Editing a minibinder against a putative gamma-glutamylcyclotransferase

The starting design is a 65-residue minibinder with two helices joined by a loop, and it has no well-defined position on its target. That target is a putative gamma-glutamylcyclotransferase from Insolitispirillum peregrinum, possibly just one domain of it. All structures and binding effects described here come from prediction, not measurement.

Target sequence: MTPSFAIQHAGQAAQDEPLFVFGSLMDMDLLAVVLGDCQHLRHAAAVLPGYRRCCVEDEVFPIVVQDDISTVDGLLVHGLTARDLDRILFFEGPAYALLPCEVDHLDSDRRRRTPARAFFATALLSPRPQSWDYAYWQAQEKPLALNIAAETMALYGSVAASDLSGALWDGIKARAVARLSTGEGIRCAA

Starting design: MSDPQRIFEKSRRVLMDQLDRLRDEPGTMTEQDFMILAHVREYFLINREKYRAELIRDFATGKLQ

Predicted starting complex, target first:
Amino acid sequence: MTPSFAIQHAGQAAQDEPLFVFGSLMDMDLLAVVLGDCQHLRHAAAVLPGYRRCCVEDEVFPIVVQDDISTVDGLLVHGLTARDLDRILFFEGPAYALLPCEVDHLDSDRRRRTPARAFFATALLSPRPQSWDYAYWQAQEKPLALNIAAETMALYGSVAASDLSGALWDGIKARAVARLSTGEGIRCAA
Amino acid sequence: MSDPQRIFEKSRRVLMDQLDRLRDEPGTMTEQDFMILAHVREYFLINREKYRAELIRDFATGKLQ
């Protein structure tokens, strides 16, 4: 049977469905920068079957691509409010589409198929064959990523995500690099 | 997060490639593929309209640049 071309379909997930995260948003420090307040959230281990997590050309964050024999370990995030999701949508930007999926919820020795949502790559991002290494990202890329996220989220509510381009985006990156280079966090801790 | 301007420039090519796939290999398109295509189309149209509006405003007000 040929699928319908109707644009209206059941891809719109319920507000209380959990978000499956498989990249930088697994990091609690980054998530806190994006959301501001994440004390209301609950996390659970989960697996996305039929995909592999890979590196992206010219980027330090991952995508998932279909691969029938692979799985992706990640986290289900419960308790997201409408505002939380709007902030995440702003942060993720247009290269990802938030789409329904099903994941295996891991609870001790039990797996349960659970409806969820995840940010799937559009063809706007080019995968590399290498698997994305979360521990490497946390060790090497996270400090800059936190500052980029902070500079990005400072604009939430002031501009639309589609307006983050050209000079505005260059400014975000430049300020994030400058802030990292001055050692401001180290000075406050000492 | 990717450079939004780089993503915008790529979105036109992606749309054309997906429309060609729909024409030439329609049986390979899943429901998720259609939702992704719709997402990319919407992103392209929003940004194309923004750039047109910015150009029109610059022309209407521009005498110092």

Each variant is made from, and compared with, the best design so far, called the working design. Every edit is in the binder.

What does F34->V do in the second helix? Prediction: the edit is harmless, leaving modelled binding about the same. A small branched side chain replaces an aromatic ring, but the binder finds no settled position with either. The starting design stays.

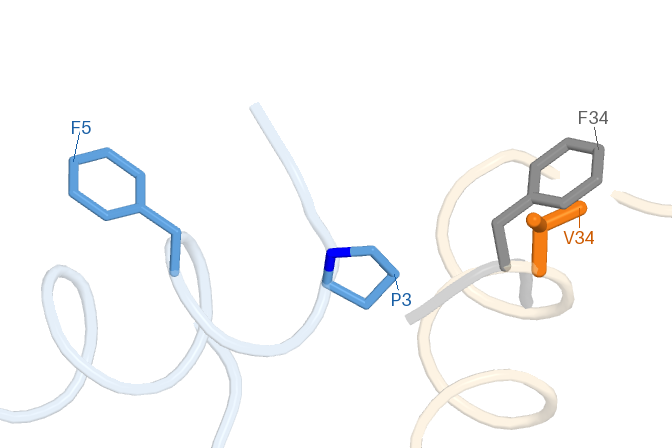
F34->V near target P3 and F5, with the old side chain in gray, the new one in orange and target residues in blue. The close-ups each come from a single predicted structure, whose polar contacts are dashed; the text counts only contacts that most of the models share.

What about P4->E, early in the first helix? Prediction: the edit diminishes binding. It trades a rigid proline for a flexible, negatively charged residue. Neither version docks reliably, so contacts cannot explain the loss, and P4 is kept.

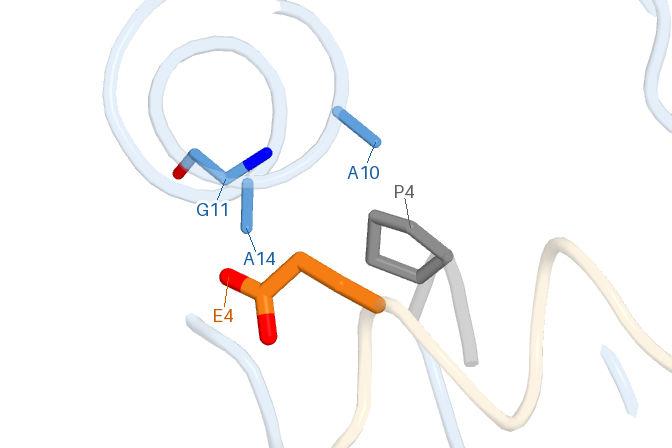
P4->E with target A10, G11 and A14, the old binder laid onto the new pose.

How does K10->M/Q32->E/K50->E fare across the two helices? Prediction: affinity falls. Removing two lysines and adding two glutamates makes the binder more negative, but its placement remains uncertain and no single edit can be blamed. The variant is dropped.

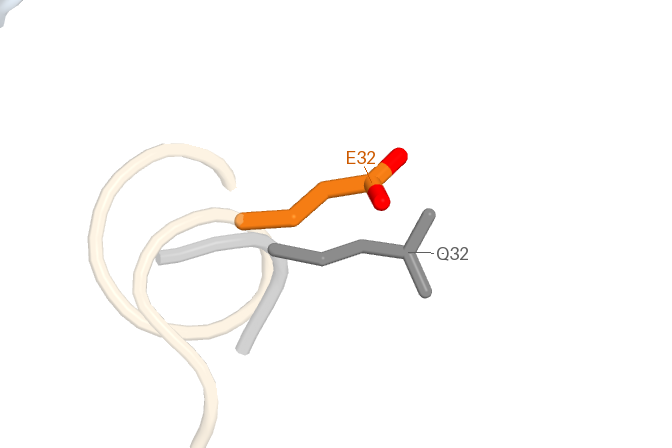
Q32->E, the old binder laid onto the new pose, with no target residue close enough to draw.

What follows from I7->V in the first helix? Prediction: affinity is essentially unchanged. Valine keeps the branched, hydrophobic character of isoleucine with one carbon fewer. The binder still lacks a dependable site, and the edit is not adopted.

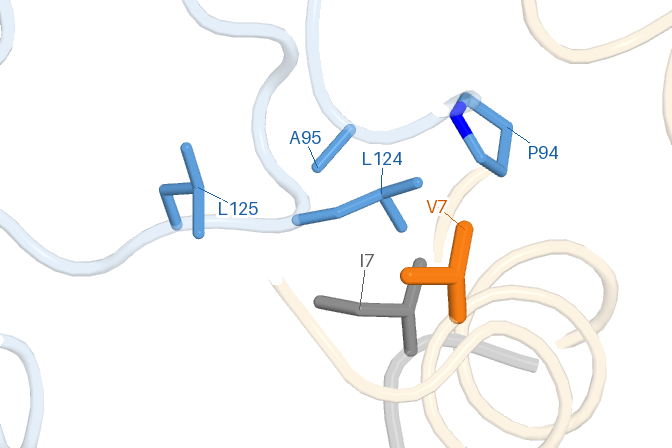
I7->V with target P94, A95, L124 and L125.

And S11->F, one turn further along? Prediction: the edit is harmful. A small polar residue becomes a bulky hydrophobic ring, but there is no trustworthy docking arrangement from which to read a cause. S11 stays.

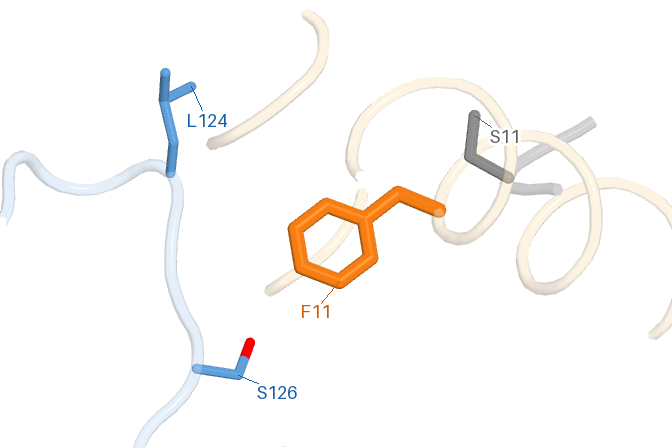
S11->F with target L124 and S126, the old binder laid onto the new pose.

What happens with I7->L/K10->R/Y43->S? Prediction: the modelled interface deteriorates. The first-helix edits preserve hydrophobicity and charge, while the third strips an aromatic ring from the second helix. With the binder still unplaced, their effects cannot be separated, and all are discarded.

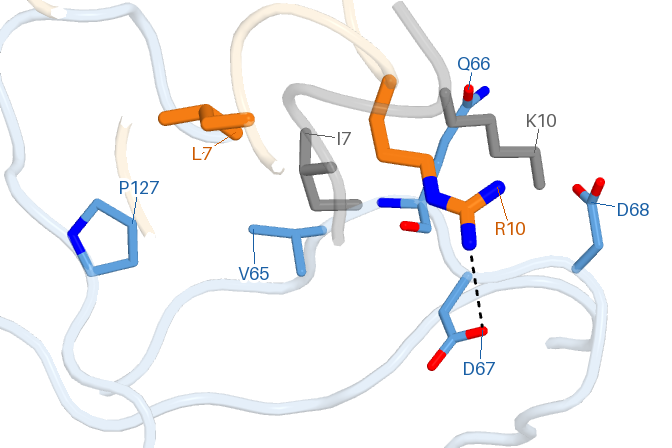
K10->R and I7->L with target V65, Q66, D67, D68 and P127, the old binder laid onto the new pose.

How does D3->I behave at the start of the first helix? Prediction: affinity drops. Aspartate often stabilizes the beginning of a helix, which isoleucine does poorly. That is only a possible reason, since neither version has a reliable position on the target. D3 is retained.

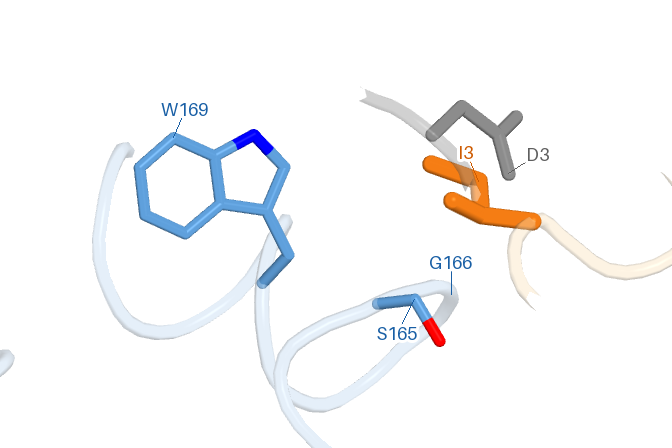
D3->I with target S165, G166 and W169, the old binder laid onto the new pose.

What does N47->Q do in the second helix? Prediction: the modelled interface improves. The binder now settles at a defined site, where Q47 brushes target S162. Glutamine carries the same amide as asparagine on a longer arm and suits helices better. Either property may help, as such a light contact hardly explains the gain alone. This becomes the working design.

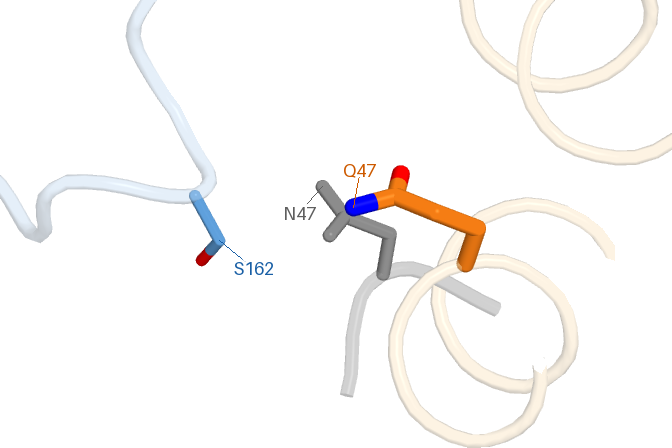
N47->Q with target S162.

What comes of V14->W/T30->W/Y43->F, spread over both helices and the loop? Prediction: affinity falls sharply. Before the edits, binder V14 rests against target A123 and L124, binder T30 grazes target Q66, and binder Y43 lies against target P94 and L124. Afterwards the binder loses its defined position. The tryptophans may crowd the interface, and phenylalanine lacks tyrosine's hydroxyl, but the variant does not isolate a cause. It is set aside.

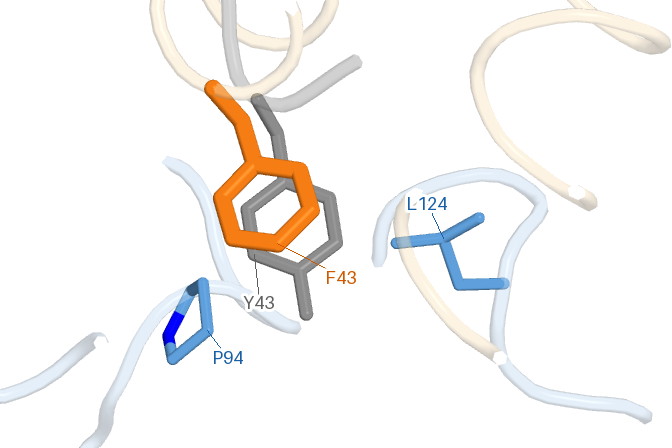
Y43->F with target P94 and L124.

What about E31->K/Q32->K/F34->W, early in the second helix? Prediction: the combination is very harmful. In the working design, Q32 hydrogen-bonds to target Y51 and nestles against target L99 and F120, while E31 only skims target F5 and F34 has no lasting contact. The variant no longer docks reliably. A charged lysine may fit poorly in the partly hydrophobic spot that Q32 occupies, though the other edits could contribute. None is kept.

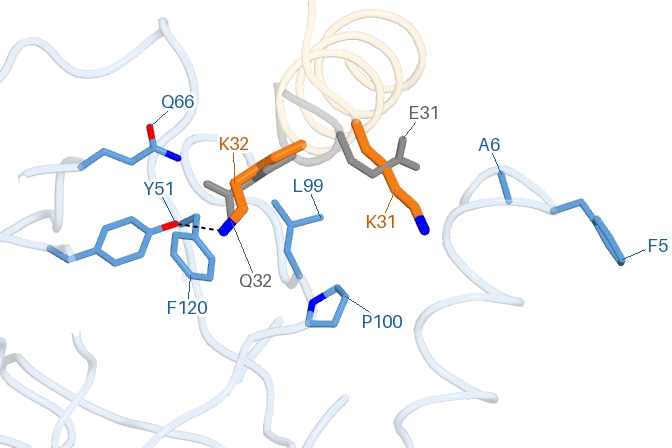
Q32->K and E31->K with target F5, A6, Y51, Q66, L99, P100 and F120.

What does I7->V do in the design that carries Q47? Prediction: the edit boosts binding. Both side chains only lightly touch target S165 and G166, and the new contacts appear elsewhere. Binder R6 forms a salt bridge with target D170, binder Y43 hydrogen-bonds to target S165, and binder I46 meets target F5. The smaller residue may let the helices seat differently. An edit that made no difference earlier can evidently matter in a new background, and V7 joins the working design.

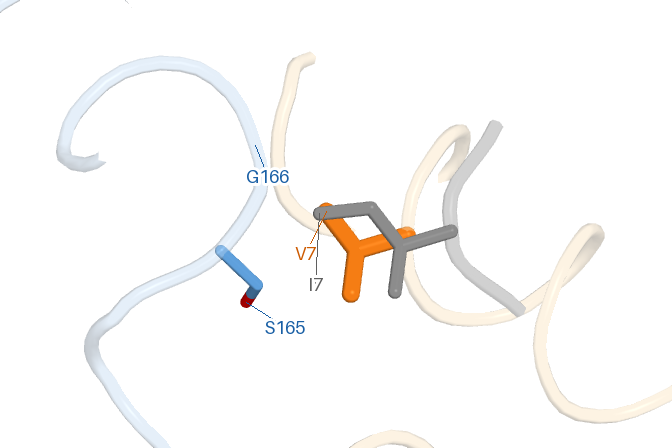
I7->V with target S165 and G166.

How does V14->F fare in the first helix? Prediction: the modelled interface deteriorates badly. Valine fits against target A123 and L124, whereas with phenylalanine the binder has no dependable placement. This edit stands alone, and it agrees with the earlier variant containing W14: the spot probably lacks room for an aromatic ring. V14 stays.

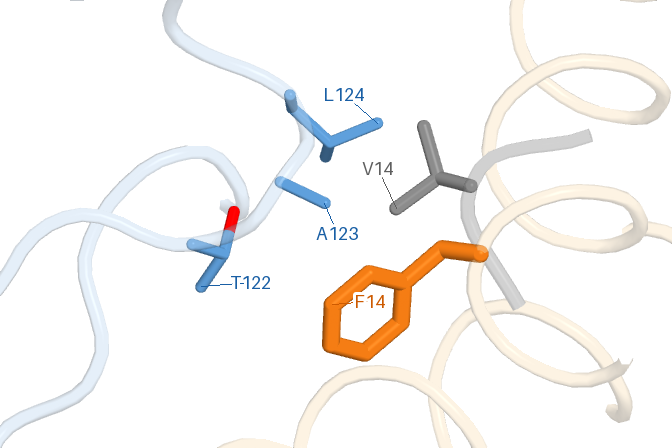
V14->F with target T122, A123 and L124.

And Q18->L, a turn further along that helix? Prediction: the edit is helpful. Glutamine just reaches target A123, but leucine makes no persistent contact, and the salt bridge from binder R6 to target D170 disappears. The contacts do not explain the gain. L18 is carried forward.

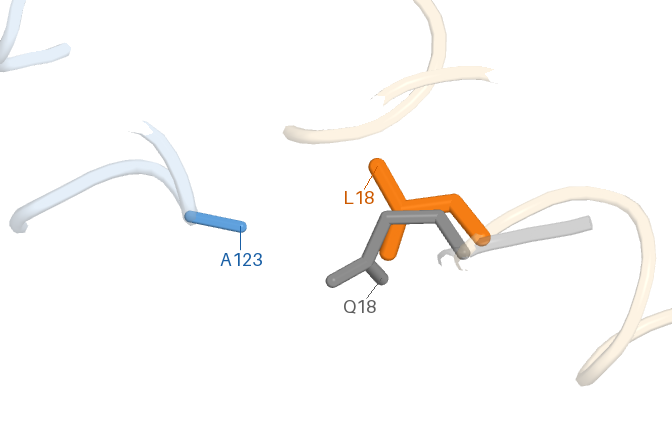
Q18->L with target A123.

What happens with V7->A/M35->F/I46->L? Prediction: the combination greatly diminishes binding. A7 loses the light touch on target S165 and G166. F35 keeps methionine's contact with target L99 but not with P100, and L46 only grazes target S162, where isoleucine sat snugly. Elsewhere, binder V14 leaves target L124, and binder Y43 and Q47 lose their hydrogen bonds to target S165 and the S162 backbone, respectively. All the edits stay hydrophobic, which suggests that shape matters here, although their shares are unknown. The working design is unchanged.

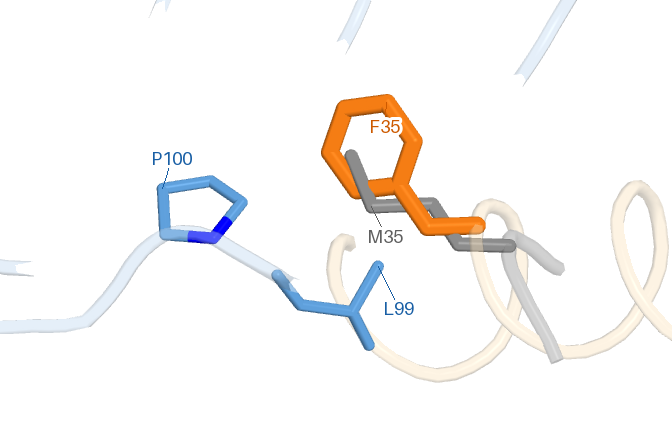
M35->F with target L99 and P100.

What does L18->G/L19->V/E42->D do across the two helices? Prediction: affinity rises. Positions 18 and 19 have no stable target contact before or after, and the shorter D42 gives up the contact E42 had with target F5. Binder H39 leaves target F5 and T122 and gains a hydrogen bond to the backbone of target Y96. That rearrangement may account for the gain, but no single edit can take the credit. All three are carried forward.

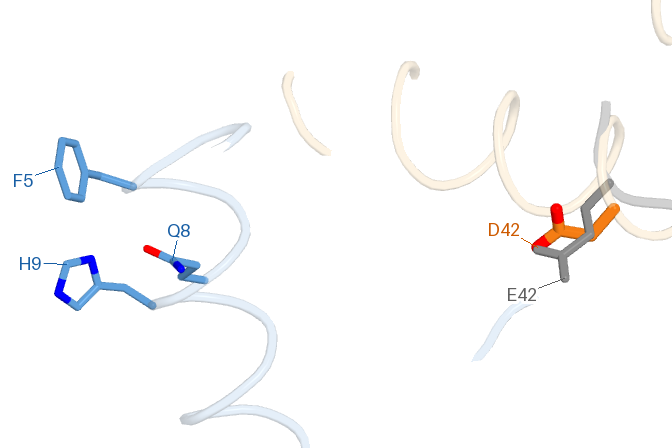
E42->D with target F5, Q8 and H9.

How does Q32->H behave in the second helix? Prediction: the edit is harmless, with no clear gain. Histidine preserves the hydrogen bond to target Y51 and the fit against target L99 and F120, and adds a hydrogen bond to the backbone of target P100. An extra bond need not raise predicted affinity, and Q32 remains.

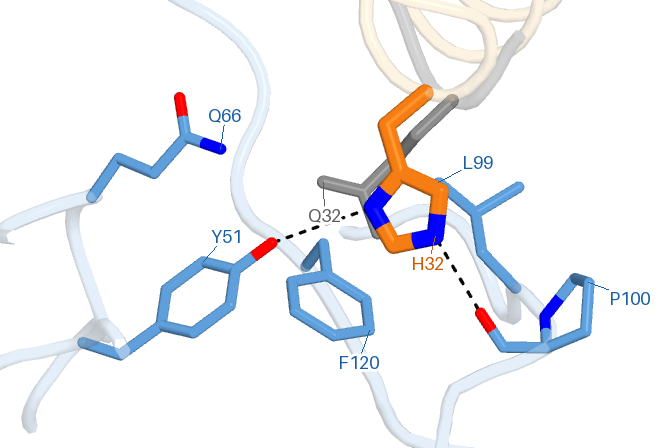
Q32->H with target Y51, Q66, L99, P100 and F120.

The best design overall carries I7->V/Q18->G/L19->V/E42->D/N47->Q. Its predicted binding is far better than that of the starting design, and its interface is modelled with confidence.

Final design: MSDPQRVFEKSRRVLMDGVDRLRDEPGTMTEQDFMILAHVRDYFLIQREKYRAELIRDFATGKLQ

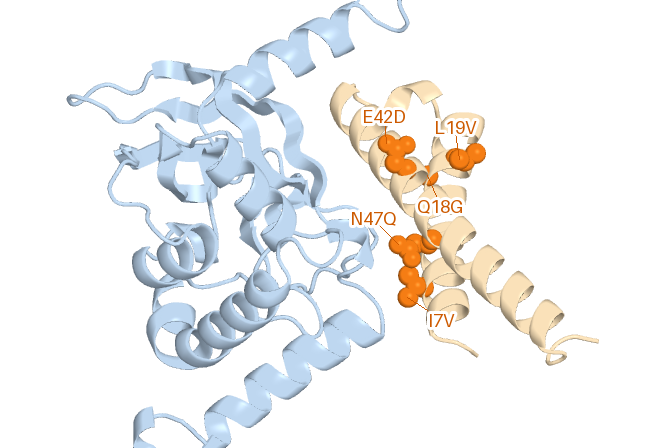
The whole final complex, with the target in pale blue, the binder in pale orange and side chains that differ from the start as orange spheres.

What does this target want from a binder? The predictions favor a second helix that carries most of the interface. At binder position 32 they favor glutamine or histidine, which can hydrogen-bond to target Y51 while lying against L99 and F120. Hydrophobic binder residues M35, I36 and V40 cover the patch formed by target L99, P100 and T122. Binder H39 rests on target A97 and bonds to the backbone of P94 and Y96.

Further along, the predictions favor binder Y43, whose ring meets target P94, L124 and S162 and which hydrogen-bonds to S165. Binder I46 sits against target S162, binder Q47 bonds to that residue's backbone, and the positive binder K50 pairs with target D163. Of these, only position 47 was edited alone, with glutamine preferred over asparagine.

On the first helix, the predictions favor compact valines at positions 7 and 14, the latter against target A123 and L124. Binder D3 lies by target G166 and A167 and bonds to the A167 backbone, while binder K10 both lies along target L124 and bonds to its backbone. The clearest thing to avoid is an aromatic ring at position 14. Charged residues at 32, the loss of Y43 or K50, and reshaped side chains at 35 and 46 also appear in variants with weaker predicted binding, but only alongside other edits, so those warnings are less certain.